# Editing a minibinder against afadin

The target is the Ras-associating domain of mouse afadin.

Target sequence: FHGVMRFYFQDKAAGNFATKCIRVSSTATTQDVIETLAEKFRPDMRMLSSPKYSLYEVHVSGERRLDIDEKPLVVQLNWNKDDREGRFVLKNEND

Starting binder: GAYLEVLKKVLSPEEYENFLRVNRDALEEAYAKGDERELLELMYDYLDAVGMPEEVFEDFAYEFYFENPELYYYLRRLARRVRRRRQ

Backbone model:
Amino acid sequence: FHGVMRFYFQDKAAGNFATKCIRVSSTATTQDVIETLAEKFRPDMRMLSSPKYSLYEVHVSGERRLDIDEKPLVVQLNWNKDDREGRFVLKNEND
Amino acid sequence: GAYLEVLKKVLSPEEYENFLRVNRDALEEAYAKGDERELLELMYDYLDAVGMPEEVFEDFAYEFYFENPELYYYLRRLARRVRRRRQ
Repeated sequence: FHGVMRFYFQDKAAGNFATKCIRVSSTATTQDVIETLAEKFRPDMRMLSSPKYSLYEVHVSGERRLDIDEKPLVVQLNWNKDDREGRFVLKNEND
Repeated sequence: GAYLEVLKKVLSPEEYENFLRVNRDALEEAYAKGDERELLELMYDYLDAVGMPEEVFEDFAYEFYFENPELYYYLRRLARRVRRRRQ
């Protein structure tokens, strides 16, 4: 099945967050999602010297980096009640 | 706010609930900044990603046609810009 998810990333140069919704398959991996987001955010990401990205889930309780083979839509659906107010953030691991 | 009320009219109850679940954090941030254009862009980004038919975009914009024609025309341009980026 599919769901629509909202992803964020911070433009360090401008200090702003960009955000985009994409349709995500329940079988899409973290790597698949990162590749899709990089394509959709390409104009914003061109300013990066090396596009190495990781996907994080961010909650009031803390943040966790997803492994490349995890399935973000399934991760979101399994959020427990105390962590429901989370977001997915794409981070550039290079400075 | 007024935009959410109008959106509620053009979506089914289930569609509206899903919209809120996906977008609540982003909407709250835009509302706190008072950025009405960002609110509308977040809404249209979601509606396009879901694959809503053209009629939904038209119905939403038309709610403003008589009282705010400038907004109506902006929303029509926004829908065209957003939908050019098919997912």

All structures and outcomes here are computed predictions, not laboratory measurements.

## Design 1

Problem: Binder Ala26, in helix 2, makes a backbone hydrogen bond to target Tyr8. Would Ala26Met tighten or loosen the predicted grip?

Solution: Loosen it greatly. The binder has no reliable placement, so contacts cannot explain the loss, though methionine may be too long to fit. The starting binder remains the working design.

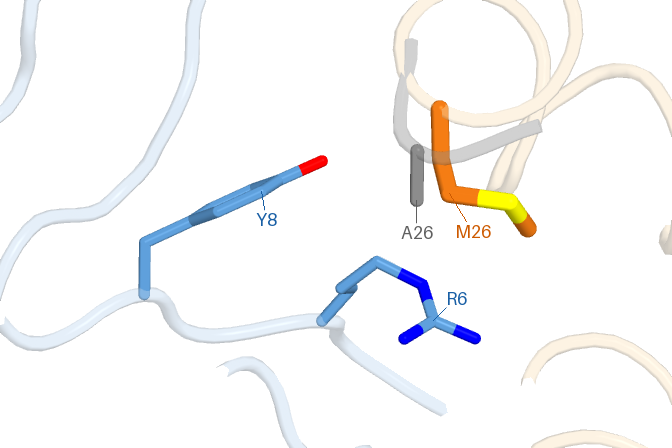
Ala26Met near target Arg6 and Tyr8, with the old side chain gray, the new one orange and target residues blue. In every panel, a dashed line is a polar contact in that particular model; the description keeps to bonds found in a majority of the models.

## Design 2

Problem: Binder Asp25, in helix 2, grazes target Tyr8, Glu85, Gly86 and Arg87. Is Asp25Glu a gain, a loss or neutral for predicted binding?

Solution: Neutral, and it is not kept. The longer acid reaches target Glu85, where repulsion between like charges may cancel the added contact.

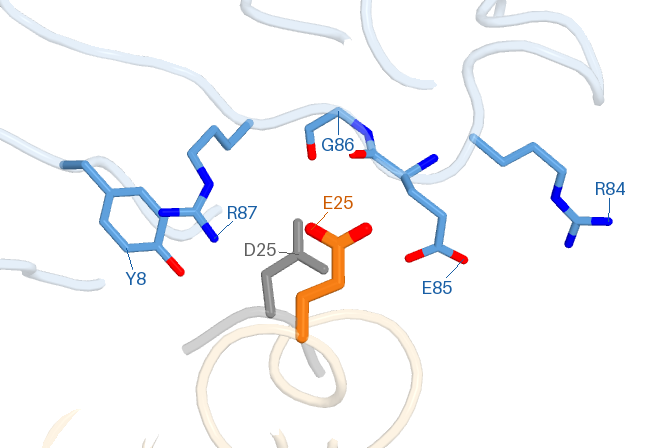
Asp25Glu with target Tyr8, Arg84, Glu85, Gly86 and Arg87.

## Design 3

Problem: Binder Val22, in helix 2, rests against target Met5. Does Val22Trp compromise predicted recognition?

Solution: Yes, severely, so valine stays. No dependable complex emerges to show why, but the bulky indole may keep the helix from seating against the target strand.

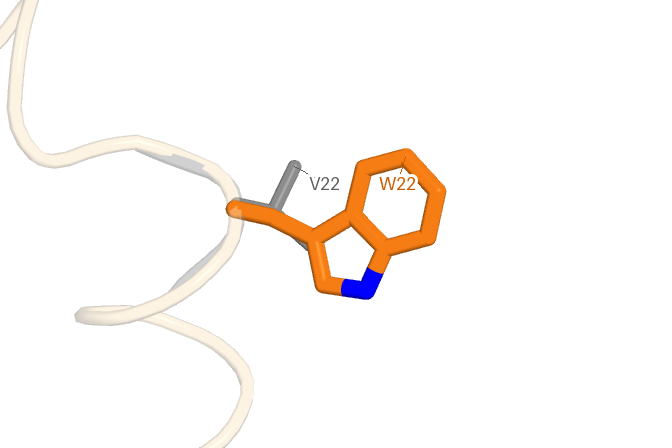
Val22Trp, with the old binder laid onto the new pose and no target residue close enough to draw.

## Design 4

Problem: Binder Val50, in helix 3, touches target Val4 and makes a backbone hydrogen bond to target Arg23. Is predicted binding worse or better with Val50Ala?

Solution: Better, and this becomes the working design. Alanine only brushes target Val4, and binder Ala49 loses its contact with that residue. These thinner contacts do not explain the gain.

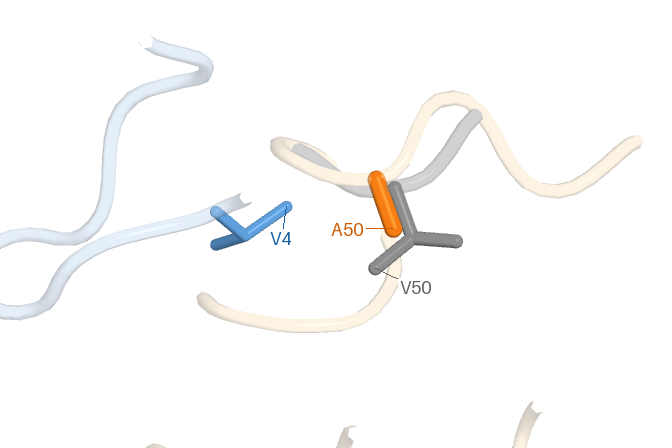
Val50Ala beside target Val4.

## Design 5

Problem: Binder Arg21, in helix 2, lightly touches target Gln76 and Leu77. Would Arg21Leu tighten or loosen the modelled grip?

Solution: Neither, likely, and arginine stays. Leucine merely skims target Glu85, suggesting that neither side chain contributes much in this pose.

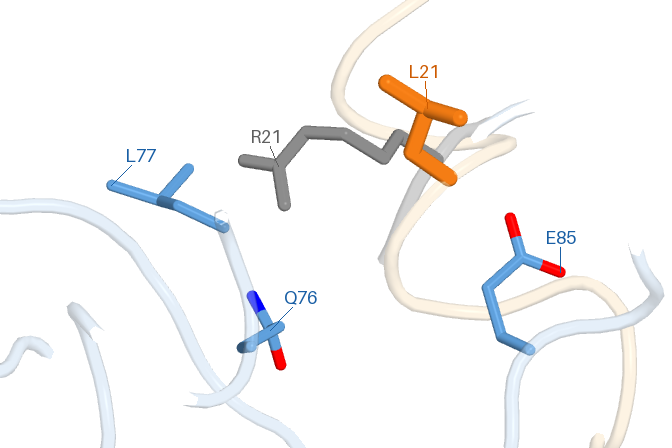
Arg21Leu with target Gln76, Leu77 and Glu85.

## Design 6

Problem: In the working design, binder Asp25 forms a salt bridge with target Arg87. Label Asp25Phe as a gain, a loss or neutral for predicted binding.

Solution: A gain, which is carried forward. The ring lies against target Tyr8 and Arg87, and binder Ala26 regains its backbone hydrogen bond to that tyrosine. Aromatic packing plausibly offsets the salt bridges to target Arg87 lost both here and at binder Glu29.

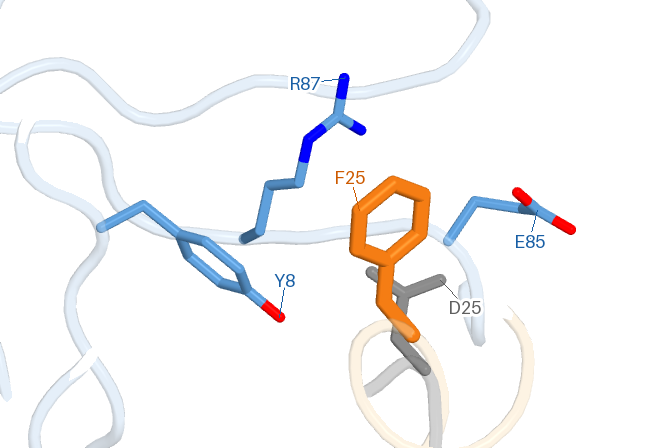
Asp25Phe with target Tyr8, Glu85 and Arg87.

## Design 7

Problem: Binder Asn23, in helix 2, hydrogen-bonds to target Arg6. Does Asn23Ser compromise recognition?

Solution: No, predicted recognition is unaffected, and the edit is set aside. Serine keeps the bond and nestles against target Arg6. The pose shifts: binder Asn18 and Val22 gain hydrogen bonds while Val22 loses packing against target Val4 and Met5, perhaps an even trade.

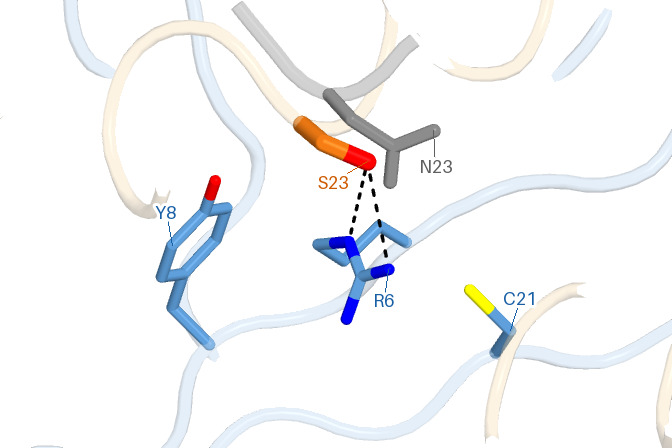
Asn23Ser with target Arg6, Tyr8 and Cys21.

## Design 8

Problem: Binder Tyr74, in helix 5, has no lasting contact with the target. Is computed binding worse or better with Tyr74Phe?

Solution: Neither, so tyrosine stays. Phenylalanine does not engage the target either, which probably makes the hydroxyl irrelevant to the interface.

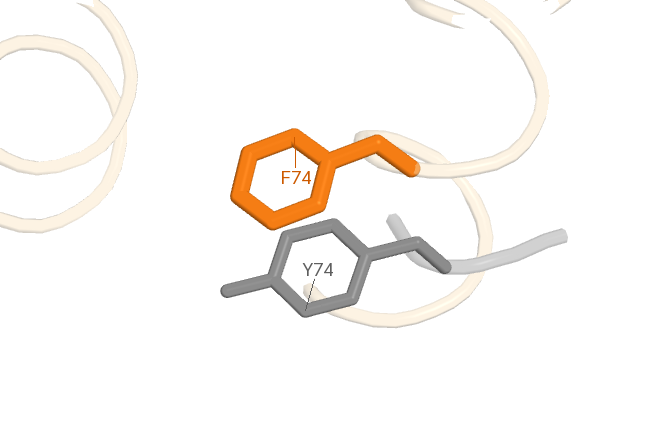
Tyr74Phe, with no target residue near enough to draw.

## Design 9

Problem: Binder Leu42, in helix 3, meets target Arg6 through packing and a backbone hydrogen bond. Would Leu42Glu tighten or loosen the predicted grip?

Solution: Neither, likely, and leucine stays. Glutamate preserves both contacts and reaches target Thr19, but forms no salt bridge. The backbone bond, available to either residue, may be what matters.

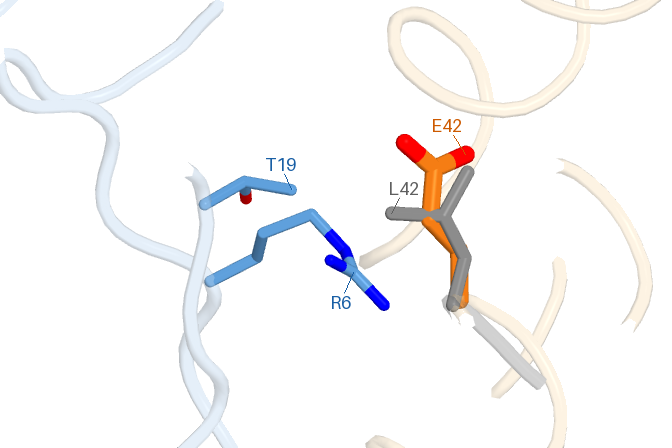
Leu42Glu with target Arg6 and Thr19.

## Design 10

Problem: Binder Phe25 lies against target Tyr8 and Arg87. Is Phe25Trp a gain, a loss or neutral for modelled binding?

Solution: Neutral, and it is not adopted. Tryptophan covers the same pair and also touches target Glu85. The smaller ring apparently supplies the useful packing already.

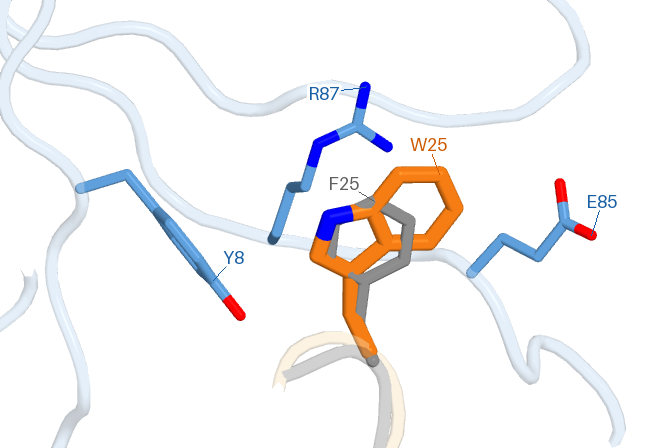
Phe25Trp with target Tyr8, Glu85 and Arg87.

## Design 11

Problem: In binder helix 2, Arg24 touches the like-charged target Arg84, Phe25 covers target Tyr8 and Arg87, and the Ala26 backbone bonds to that tyrosine. Does Arg24Asp/Phe25Asp/Ala26Ile compromise recognition?

Solution: Yes, predicted recognition suffers, and the edits are dropped. Binder Asp24 loses touch with the target, while Asp25 pairs with target Arg87 but approaches the negative Glu85. Binder Ile26 presses against target Arg6 and Tyr8. Crowding by isoleucine could contribute, but no edit is isolated.

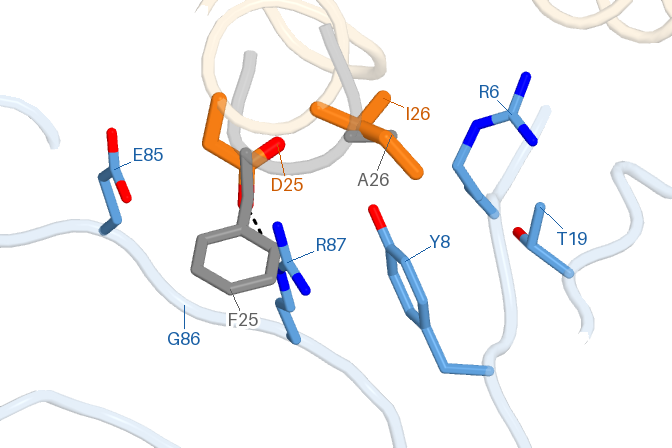
Phe25Asp/Ala26Ile with target residues including Arg6, Tyr8, Glu85 and Arg87.

## Design 12

Problem: Binder Glu15 (helix 2) and Leu75 (helix 5) lack stable target contacts, while Asn23 bonds to target Arg6. Is predicted binding worse or better with Glu15Gln/Asn23Ser/Leu75Gly?

Solution: Far worse, and the set is discarded. The binder cannot be placed with confidence. Asn23Ser alone is neutral, so suspicion falls on its companions: glycine favors helices poorly and might destabilize the fold.

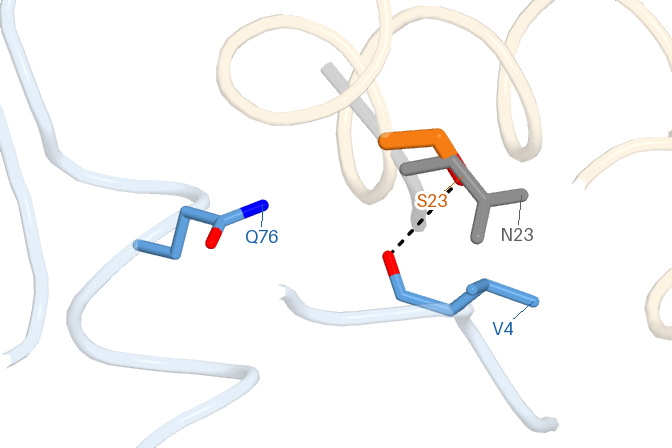
Asn23Ser with target Val4 and Gln76, the old binder laid onto the new pose.

## Design 13

Problem: Binder Tyr46, in helix 3, sits against target Val4 and Cys21. Would Tyr46Phe tighten or loosen the expected grip?

Solution: Probably loosen it, so tyrosine stays. Phenylalanine touches the same pair, while binder Leu42 loses packing against target Arg6 and binder Arg21 gains hydrogen bonds. The contacts do not clearly explain why the hydroxyl would matter.

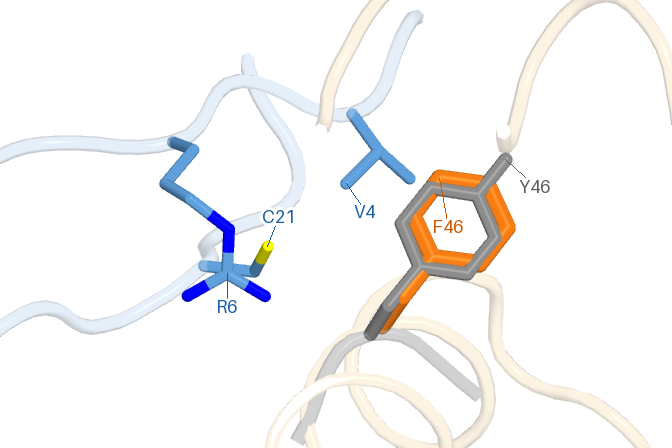
Tyr46Phe with target Val4, Arg6 and Cys21.

## Design 14

Problem: Binder Val10 (helix 1) and Glu54 (helix 4) make no persistent target contact, and Asn23 bonds to target Arg6. Label Val10Lys/Asn23Ser/Glu54Asp as a gain, a loss or neutral for predicted binding.

Solution: A gain, and all three edits enter the working design. Serine both bonds to and leans on target Arg6, while binder Lys10 and Asp54 stay off the interface. Binder Asn18 now bonds to the target Val4 backbone, binder Val22 trades packing for a backbone bond to target Tyr8, and binder Phe25 reaches target Phe17. Helix 2 may sit better, but with Asn23Ser neutral alone, credit goes to the combination.

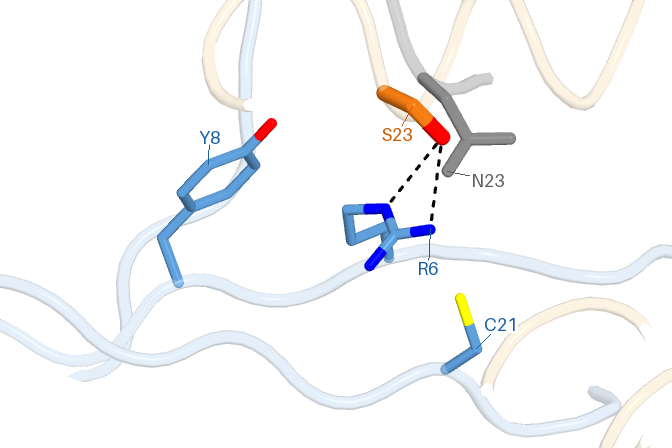
Asn23Ser beside target Arg6, Tyr8 and Cys21.

## Design 15

Problem: Binder Ser23 touches and hydrogen-bonds to target Arg6. Does Ser23Gln compromise recognition?

Solution: Yes, modelled recognition is compromised, and serine stays. Glutamine keeps the bond but loses the packing, and the hydrogen bonds from binder Asn18 and Val22 disappear. The longer amide may displace helix 2 without offering anything in return.

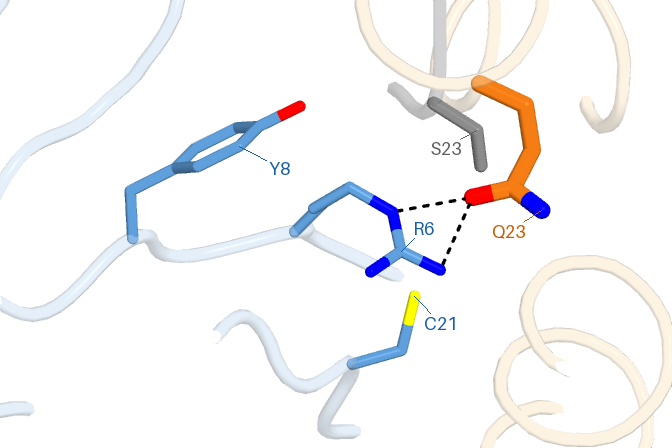
Ser23Gln with target Arg6, Tyr8 and Cys21.

## Design 16

Problem: In binder helix 2, Phe19 grazes target Arg6, Arg21 bonds to the target Gln76 backbone, and Ser23 holds target Arg6. Is predicted binding worse or better with Phe19Tyr/Arg21Ser/Ser23Glu?

Solution: Neither, and the working design stands. Binder Tyr19 and Ser21 make no lasting contact, and Asn18 and Val22 again lose their hydrogen bonds. A new salt bridge from binder Glu23 to target Arg6 may compensate, though its effect is not isolated.

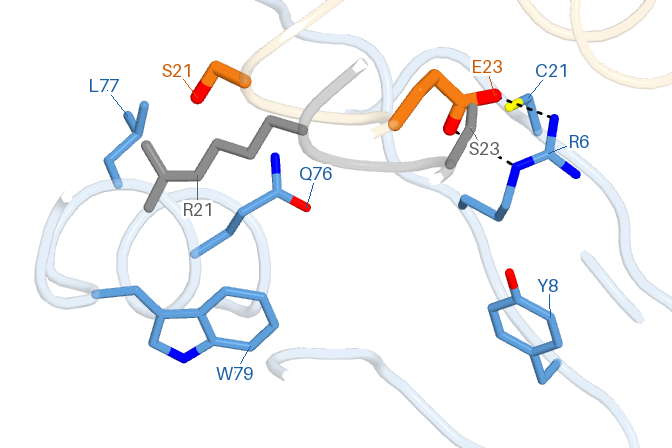
Arg21Ser/Ser23Glu with target residues including Arg6, Tyr8, Gln76 and Leu77.

## Design 17

Problem: Binder Phe25 now contacts target Tyr8, Phe17 and Arg87. Would Phe25Asp tighten or loosen the computed grip?

Solution: Neither, likely, and phenylalanine stays. Aspartate touches target Tyr8 and forms salt bridges with target Arg84 and Arg87. The Arg84 pairing, absent from the aspartate replaced in design 6, may explain why the acid now matches the ring.

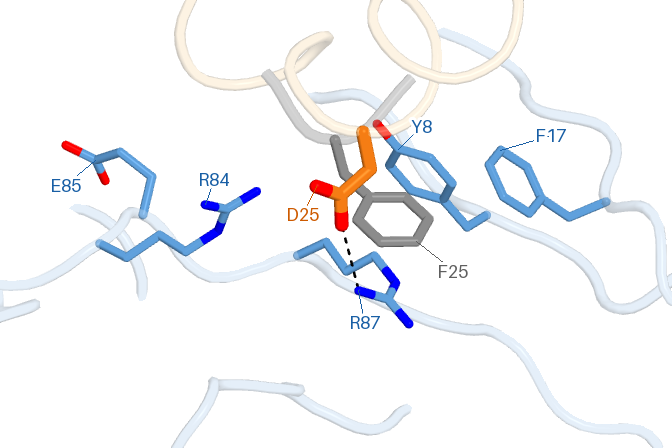
Phe25Asp with target Tyr8, Phe17, Arg84, Glu85 and Arg87.

## Design 18

Problem: Binder Phe25 still meets target Tyr8, Phe17 and Arg87. Is Phe25Glu a gain, a loss or neutral for predicted binding?

Solution: Neutral, and it is not kept. Glutamate touches the same residues, adding a backbone hydrogen bond to target Tyr8 and a salt bridge with target Arg87. These polar contacts seem to balance the missing ring.

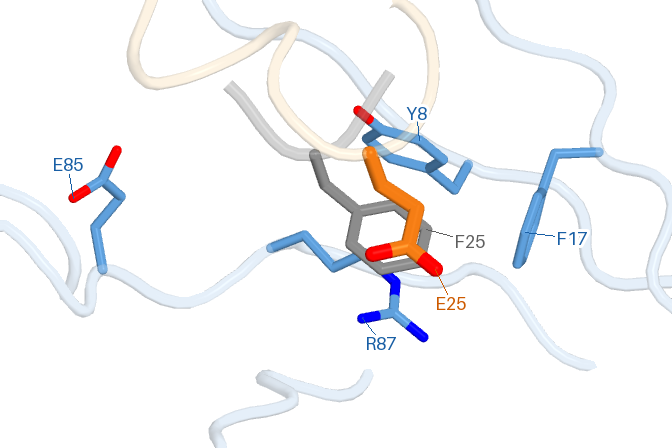
Phe25Glu with target Tyr8, Phe17, Glu85 and Arg87.

## Design 19

Problem: Binder Tyr46 covers target Val4 and Cys21. Does Tyr46Trp compromise recognition?

Solution: No, predicted recognition is unaffected, and tyrosine stays. Tryptophan contacts the same pair, suggesting that this nonpolar patch has room for a larger ring but does not reward it.

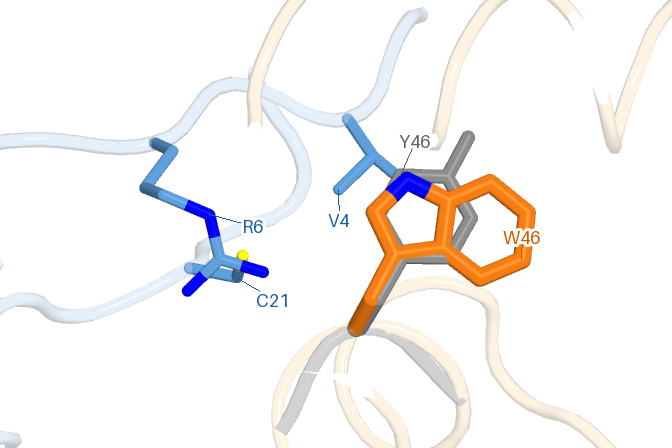
Tyr46Trp with target Val4, Arg6 and Cys21.

## The final design

The best overall is design 14, carrying Val10Lys/Asn23Ser/Asp25Phe/Val50Ala/Glu54Asp. Its interface is confidently modelled, and its predicted binding is far better than the starting binder's.

Final sequence: GAYLEVLKKKLSPEEYENFLRVSRFALEEAYAKGDERELLELMYDYLDAAGMPDEVFEDFAYEFYFENPELYYYLRRLARRVRRRRQ

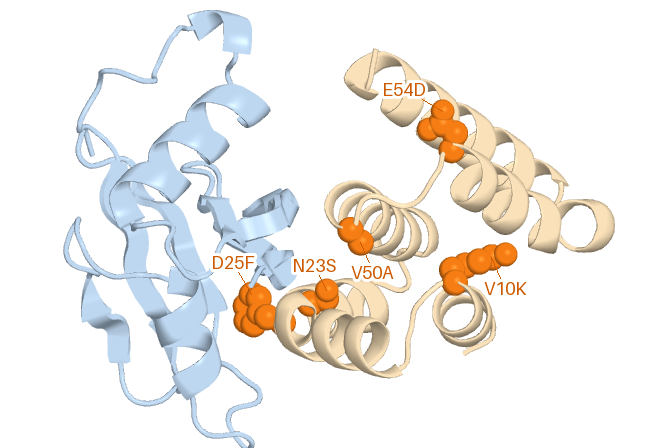
The final complex, with the target pale blue, the binder pale orange and side chains that differ from the start as orange spheres.

## What this target wants

The predictions favor binder helices 2 and 3 lying against the target's strands. On helix 2, they favor compact residues at 22 and 26, whose backbones bond to target Tyr8, and a short hydrogen-bonding residue at 23 facing target Arg6. Glutamate at 23 is tolerated in one combination. Binder position 25 suits an aromatic ring against target Tyr8 and Arg87, although in the final setting an acid does about as well.

On helix 3, binder Asp45 pairs with target Arg6 and Lys20, and binder Ala49 fits against target Val4, Cys21 and Ile22; neither position is tested by an edit. The predictions favor tyrosine or tryptophan at binder position 46 and alanine over valine at 50, and they accept leucine or glutamate at 42.

They argue against bulk at binder positions 22 and 26, glutamine at 23, and probably phenylalanine at 46. Glycine within helix 5 is also suspect, though it appears only alongside other edits.